Target (glutaredoxin-like protein): MRQPNVTVYGSAACPDTQRARDFLDAQSVAYEYKDVDESPELNPYLADLNHGTRVIPTIRLNNMILINPSEQELSRELKSVTSLIDNQGGS

Starting design (an 87-residue minibinder): SLPAISKRFVEIQLEAIEEAEDIEELDEVAESVIRSYKSIMKKADPKGKAALKEMIARLQGMKKEIQEYDPDVDLEAGKEELEKVLA

Computed backbone of the complex, before any changes:
Amino acid sequence: MRQPNVTVYGSAACPDTQRARDFLDAQSVAYEYKDVDESPELNPYLADLNHGTRVIPTIRLNNMILINPSEQELSRELKSVTSLIDNQGGS
Amino acid sequence: SLPAISKRFVEIQLEAIEEAEDIEELDEVAESVIRSYKSIMKKADPKGKAALKEMIARLQGMKKEIQEYDPDVDLEAGKEELEKVLA
């Protein structure tokens, strides 16, 4: 069974980052966390991902890029990427 | 406008396309690109939203073509078509 490859880019000082992380924790989703305050080189990388404007949190789900998603958006997109797992056995 | 195609975004998608092992996985890569553009579009101005909607429409059309492919023969052609849309 495959788990989605999840990365959260954000900052400890960002309430939206904490809300996204809390949601992922509540869903028992494993993720890497990368903090832009600890790794400032991430800021131009994130800006490029969003066509010039740096936004946090930015969440990568496999190849999908989500720009400061709401919990509803994150829930929907988590379901879309895990559907590959759900379809394997007809659960 | 489309003044810059995100180089890093495209690199992520090219890697995912290369890793797809069948037409179903390739279709899921294309769907994820569409959903990414929808997320990016949230903060775009009206011109940027129009450009991203056009890209989404191209990807949706390409997904319909992929659904018609023979999965044993057409995977590489599907990869090339998706790469072409992203370029």

The site centred on the target's Asn63, in a loop, and the strand that followed it, Met64 to Ile67. Target residues Tyr45, Asp48 and His51 formed one flank, and a helix carrying Glu73 and Glu77 formed the other. The binder met this surface with its N-terminal loop and its first two helices. All structures and binding effects described here came from computation, and none is an experimental result.

The first mutant carried S32N in the binder's second helix, where Ser32 had rested against the target's Met64. It was a better predicted binder than the starting design. Asn32 kept the Met64 contact and also reached the target's Asn63, packing against it and forming a hydrogen bond. The longer amide side chain probably supplied a polar partner at a distance serine could not span. The edit was carried forward.

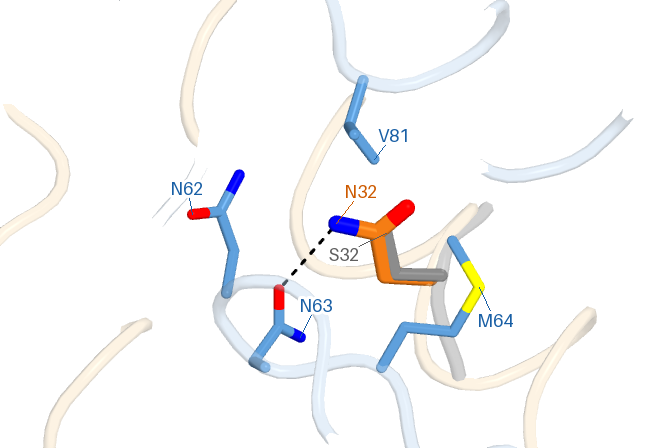
S32N is shown near target residues Asn62, Asn63, Met64 and Val81, with the old side chain in gray, the new one in orange and the target's residues in blue. Throughout, dashed lines are the polar contacts of just the one model drawn; the discussion ignores those that don't recur across predictions.

A16E placed an acid in the first helix, where the binder's Ala16 had sat against the target's Asn63. The result was a poorer predicted binder than the best design so far, and alanine stayed. Glu16 still touched Asn63 but made no hydrogen bond, while the binder's Lys42 gained packing with the target's Glu73. A carboxylate at position 16 may have given up some hydration without finding a partner in return.

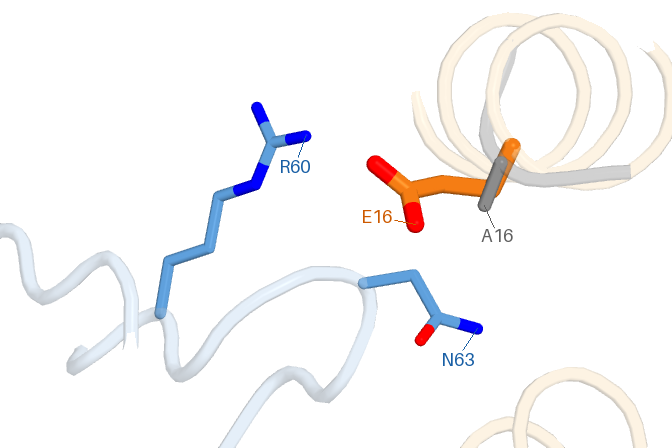
A16E is shown with target residues Arg60 and Asn63.

R8A shortened another first-helix residue. The binder's Arg8 had lain against the target's Tyr45 and Asp48, with its backbone hydrogen-bonded to Asp48. This mutant was a better predicted binder. Ala8 preserved all of those contacts and added the target's Leu49, and the binder's Lys42 again gained packing with target Glu73. Arginine had made no salt bridge here, so a methyl group plausibly fitted the partly hydrophobic patch better than a long, flexible, charged chain. S32N+R8A became the best design so far.

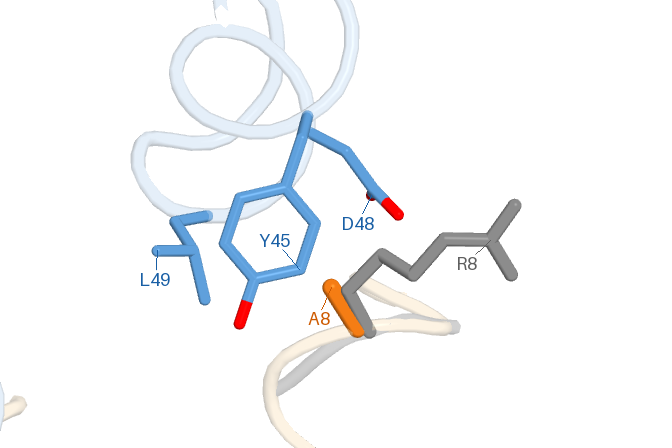
R8A is shown with target residues Tyr45, Asp48 and Leu49.

K42A removed the second-helix lysine that packed against the target's Glu73 and formed a salt bridge with it. Predicted binding was about the same as for S32N+R8A, and the edit was not kept. Ala42 had no lasting contact with the target. The salt bridge therefore seemed to contribute little, as is common for ion pairs exposed to water.

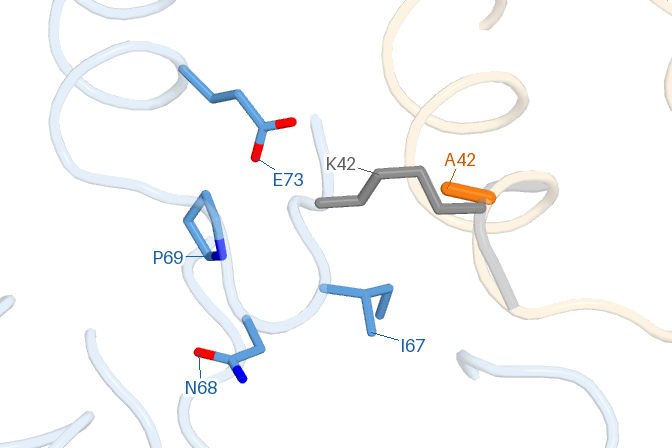
K42A is shown with target residues Ile67, Asn68, Pro69 and Glu73.

In the binder's N-terminal loop, S6R replaced a serine that touched the target's Asp48 and hydrogen-bonded to both its side chain and its backbone. This made a poorer predicted binder. Arg6 lay against the target's His51 instead of pairing with Asp48, and the binder's Ala4 lost its backbone hydrogen bond to His51. Farther away, binder Glu28 traded a salt bridge with target Arg2 for contact with target Leu84. The short hydroxyl had probably held the loop in a geometry that an opposite charge alone could not reproduce.

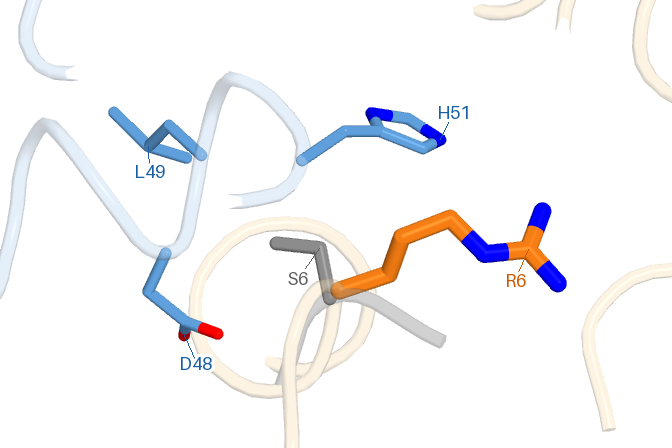
S6R is shown with target residues Asp48, Leu49 and His51.

S36G took away the side chain of the binder's Ser36, which had extended from the second helix to touch the target's Ile65 and hydrogen-bond to its backbone. The mutant was a much poorer predicted binder. Gly36 made no steady contact, and the losses spread along the helix: binder Val29 lost its backbone hydrogen bond to target Asn63, and binder Asn32 and Arg35 no longer packed against target Met64 and Glu77, respectively. Serine likely anchored the helix to the strand, and glycine's flexibility may also have loosened the helix itself.

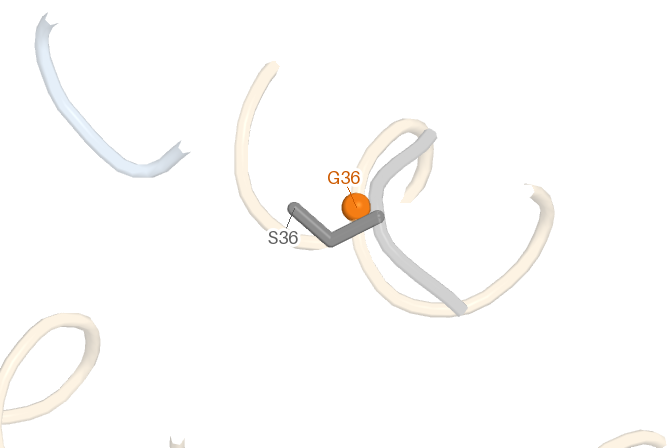
S36G is shown with the old binder overlaid on the new pose and no target residue near enough to be drawn.

One turn along, S39I replaced the binder's Ser39, which had touched the target's Leu66 and hydrogen-bonded to the backbone of Ile67. It too was a much poorer predicted binder. Ile39 lost both interactions and met the target's Glu77 instead. Even the far flank changed, with binder Ser6 and Lys7 losing hydrogen bonds to target Asp48. A branched hydrocarbon cannot satisfy a polar backbone group, and its bulk probably altered how the binder sat.

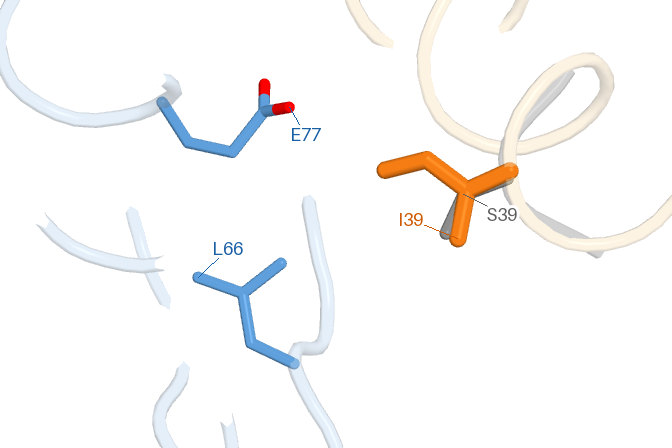
S39I is shown with target residues Leu66 and Glu77, the old binder overlaid on the new pose.

N32E changed the binder's Asn32, which hydrogen-bonded to the target's Asn63 and packed against Asn63 and Met64. Compared with the best design so far, this was a far poorer predicted binder. Glu32 kept the packing but not the hydrogen bond, and the salt bridge from binder Glu28 to target Arg2 also disappeared. Filling the space was apparently not enough when a longer, charged group replaced the neutral amide.

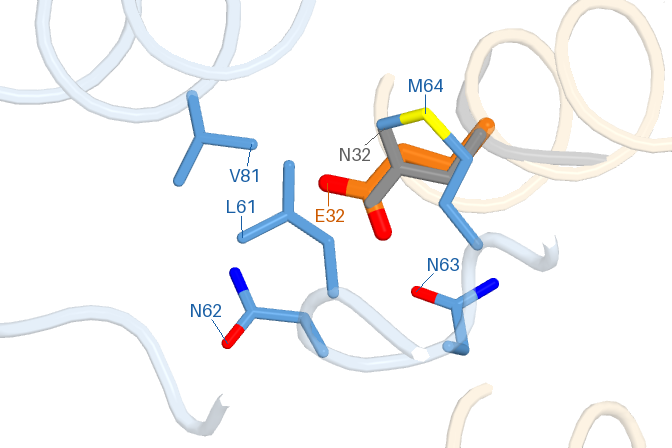
N32E is shown with target residues Leu61, Asn62, Asn63, Met64 and Val81.

V33Y put an aromatic ring at the neighbouring binder position, where Val33 had only grazed the target's Asn63. A much poorer predicted binder resulted. Tyr33 had similarly slight contact with Asn63. Elsewhere, binder Ser6 lost a hydrogen bond to target Asp48, while binder Arg35 gained one to target Ser80. The local contacts did not explain so large a drop, though the ring may have disturbed packing between the binder's own helices.

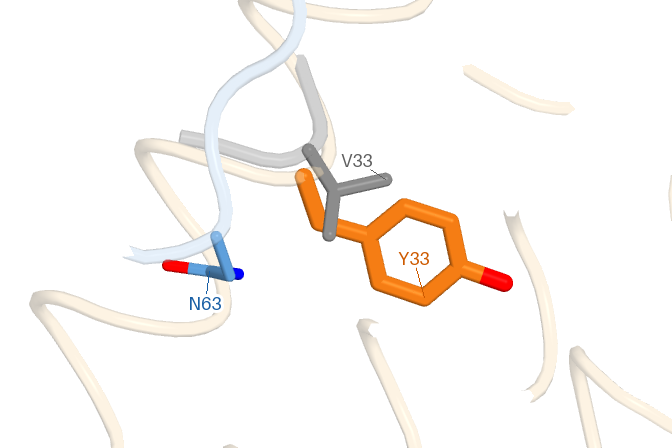
V33Y is shown with target residue Asn63.

S39H substituted a polar ring for the binder's Ser39, the serine that contacted the target's Leu66 and the backbone of Ile67. The mutant was a far poorer predicted binder. His39 touched target Leu66 and Glu73 but made no bond to the backbone, and binder Ser36 and Ile40 lost their packing against target Ile65 and His51, respectively. Together with S39I, this suggested that the position needed a small hydrogen-bonding group, with polarity alone being insufficient.

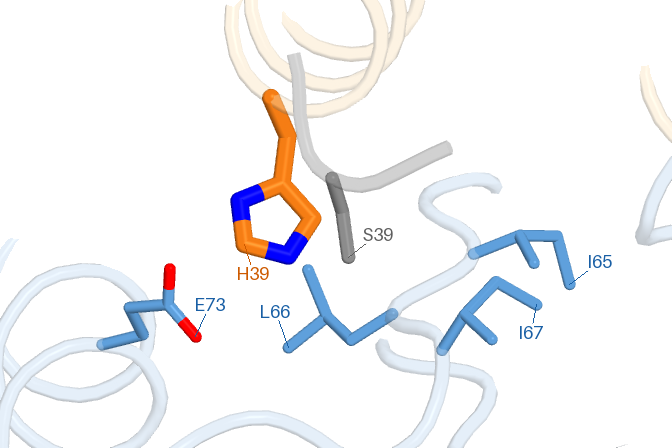
S39H is shown with target residues Ile65, Leu66, Ile67 and Glu73.

K43D reversed the charge of the binder's Lys43, a second-helix residue that only brushed the target's Val55 and Asn68. Predicted binding was essentially unchanged, and lysine was retained. Asp43 made no persistent contact with the target, so the position probably lay too far toward the edge of the interface for its charge to matter.

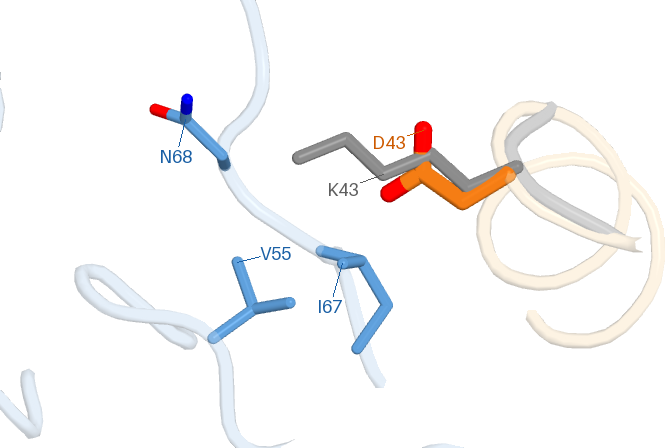
K43D is shown with target residues Val55, Ile67 and Asn68.

N32I put a hydrophobic side chain where the binder's Asn32 had touched the target's Met64 and hydrogen-bonded to Asn63. It gave a much poorer predicted binder. Ile32 still touched both residues, but the hydrogen bond was gone and the binder shifted on the target. Binder Arg35 lost its packing and salt bridge with target Glu77, and binder Ser36 lost its bond to the backbone of target Ile65. The branched side chain seemed to move the helix out of register with the strand.

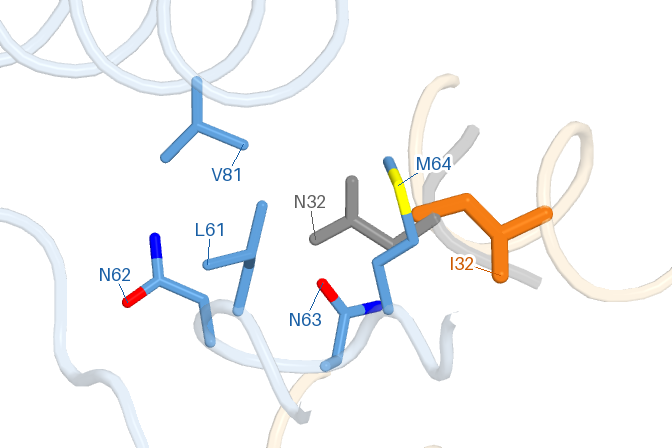
N32I is shown with target residues Leu61, Asn62, Asn63, Met64 and Val81.

N32K exchanged the same asparagine, partner to the target's Asn63 and Met64, for a long, positively charged residue. This was also a far poorer predicted binder. Lys32 retained only the Met64 contact, and binder Val29 lost its backbone hydrogen bond to target Asn63. A new bond from binder Lys42 to the backbone of target Ile67 did not make up the difference. Serine, glutamate, isoleucine and lysine all lacked asparagine's hydrogen bond to Asn63, which made that bond the likeliest source of its advantage.

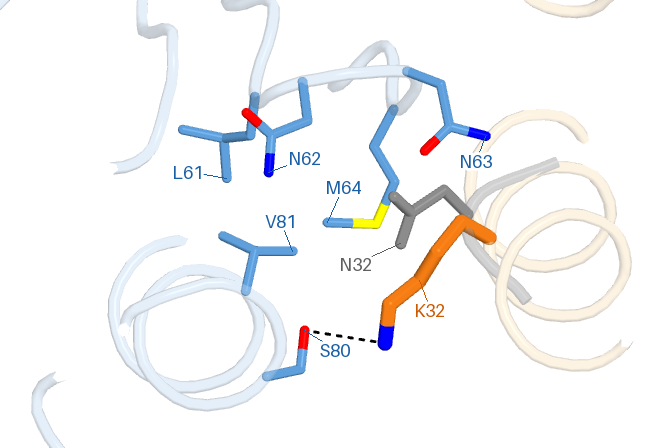
N32K is shown with target residues Leu61 through Met64, Ser80 and Val81.

A16I enlarged the binder's Ala16, the first-helix residue resting against the target's Asn63, without adding charge. The mutant was a much poorer predicted binder. It could not be placed reliably on the target, so there were no new contacts to interpret. Since glutamate had also fared worse than alanine, limited room beside Asn63 was a plausible common cause.

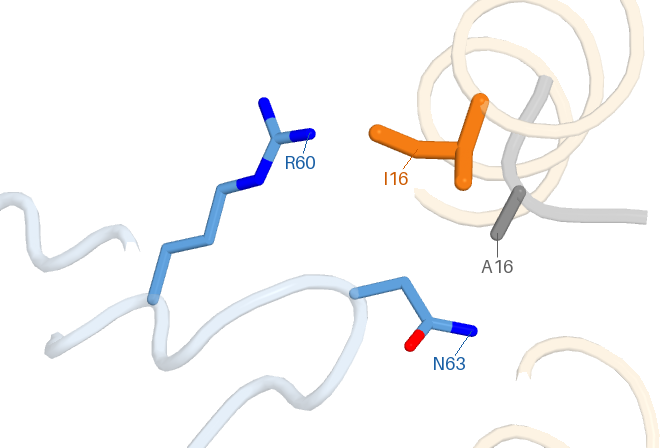
A16I is shown with target residues Arg60 and Asn63.

S36Y replaced the binder's Ser36, which touched the target's Ile65 and bonded to its backbone, with a larger hydroxyl-bearing residue. The outcome was a far poorer predicted binder. Tyr36 only skimmed the target's His51, and the binder moved from its earlier position. Binder Val29 and Asn32 both lost their hydrogen bonds to target Asn63. With glycine and tyrosine each costly, the position appeared to need a hydroxyl held close to the helix.

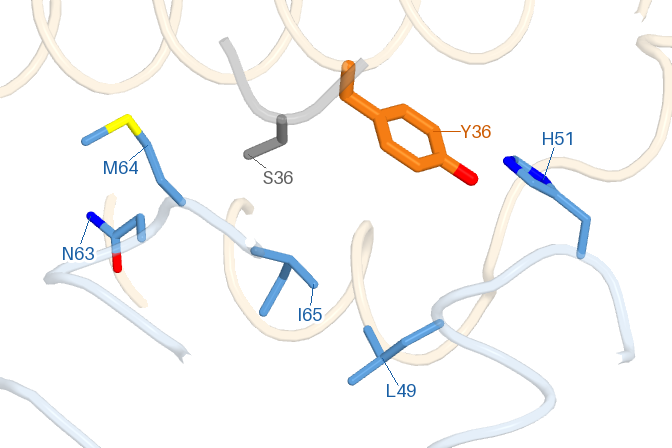
S36Y is shown with target residues Leu49, His51, Asn63, Met64 and Ile65.

K7A trimmed the binder's Lys7, at the start of the first helix, whose contact with the target was a hydrogen bond from its own backbone to Asp48. This mutant was a comparable predicted binder and was not carried forward. Ala7 made the same bond, consistent with an interaction that depended on the placement of the main chain more than on the side chain.

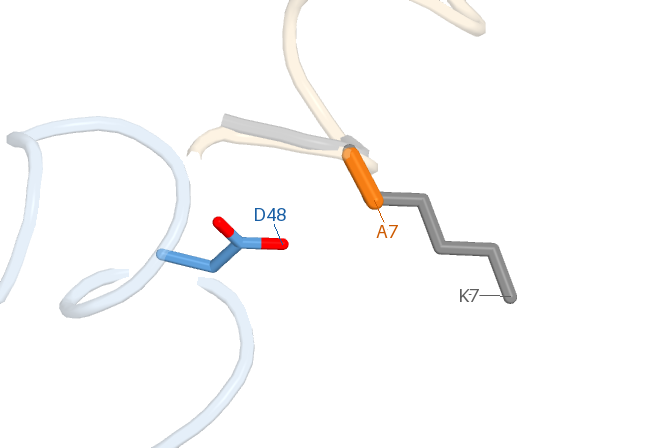
K7A is shown with target residue Asp48.

K42Y introduced an aromatic residue in place of the binder's Lys42, the packing and salt-bridge partner of the target's Glu73. It was a poorer predicted binder than the best design so far. Tyr42 found no stable contact with the target. Binder Glu28 lost its salt bridge to target Arg2, while binder Arg35 gained a hydrogen bond to target Ser80. Because alanine had given up the Glu73 interaction at no clear cost, the penalty more likely arose from accommodating the ring.

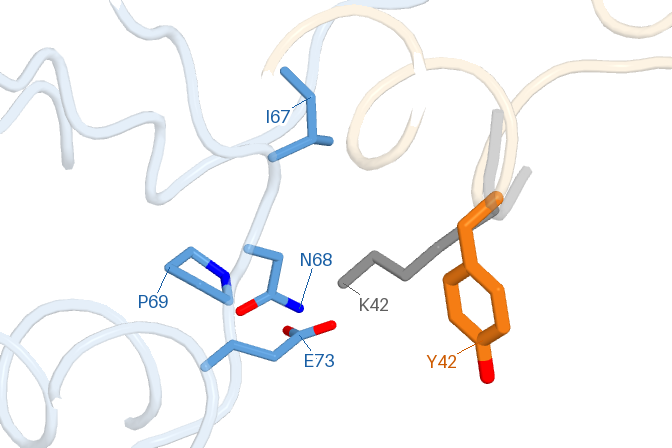
K42Y is shown with target residues Ile67, Asn68, Pro69 and Glu73.

The best design overall was S32N+R8A, a better predicted binder than the starting design, with a confidently modelled interface.

Final sequence: SLPAISKAFVEIQLEAIEEAEDIEELDEVAENVIRSYKSIMKKADPKGKAALKEMIARLQGMKKEIQEYDPDVDLEAGKEELEKVLA

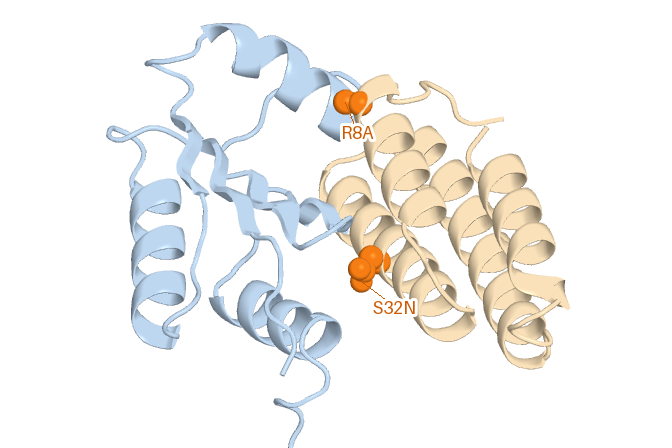
The whole final complex is shown with the target in pale blue, the binder in pale orange and the side chains changed by S32N+R8A as orange spheres.

The predictions favored a binder that laid short, polar side chains along the target's Asn63 to Ile67 segment. On the second helix, that meant Asn32 bonding to target Asn63, and Ser36 and Ser39 bonding to the backbone of target Ile65 and Ile67. On the flank around target Asp48, they favored Ser6 for its hydrogen bonds and a compact Ala8 against target Tyr45 and Leu49. Binder position 16 did best as alanine. The binder's Phe9, Ile12 and Ile40 supplied hydrophobic packing, and its Gln13 and Arg35 paired with target Asn63 and Glu77, but none of these was edited, so their importance remained untested.

The binder's lysines at positions 7, 42 and 43 could each be replaced by a smaller residue with little predicted effect, although tyrosine at 42 was disfavored. The changes to avoid, by these predictions, were added bulk at binder positions 6, 16, 33, 36 and 39, glycine at 36, and charged or hydrophobic residues at 32. Across the site, the modelled preference was for a close fit and well-placed hydrogen bonds over larger side chains.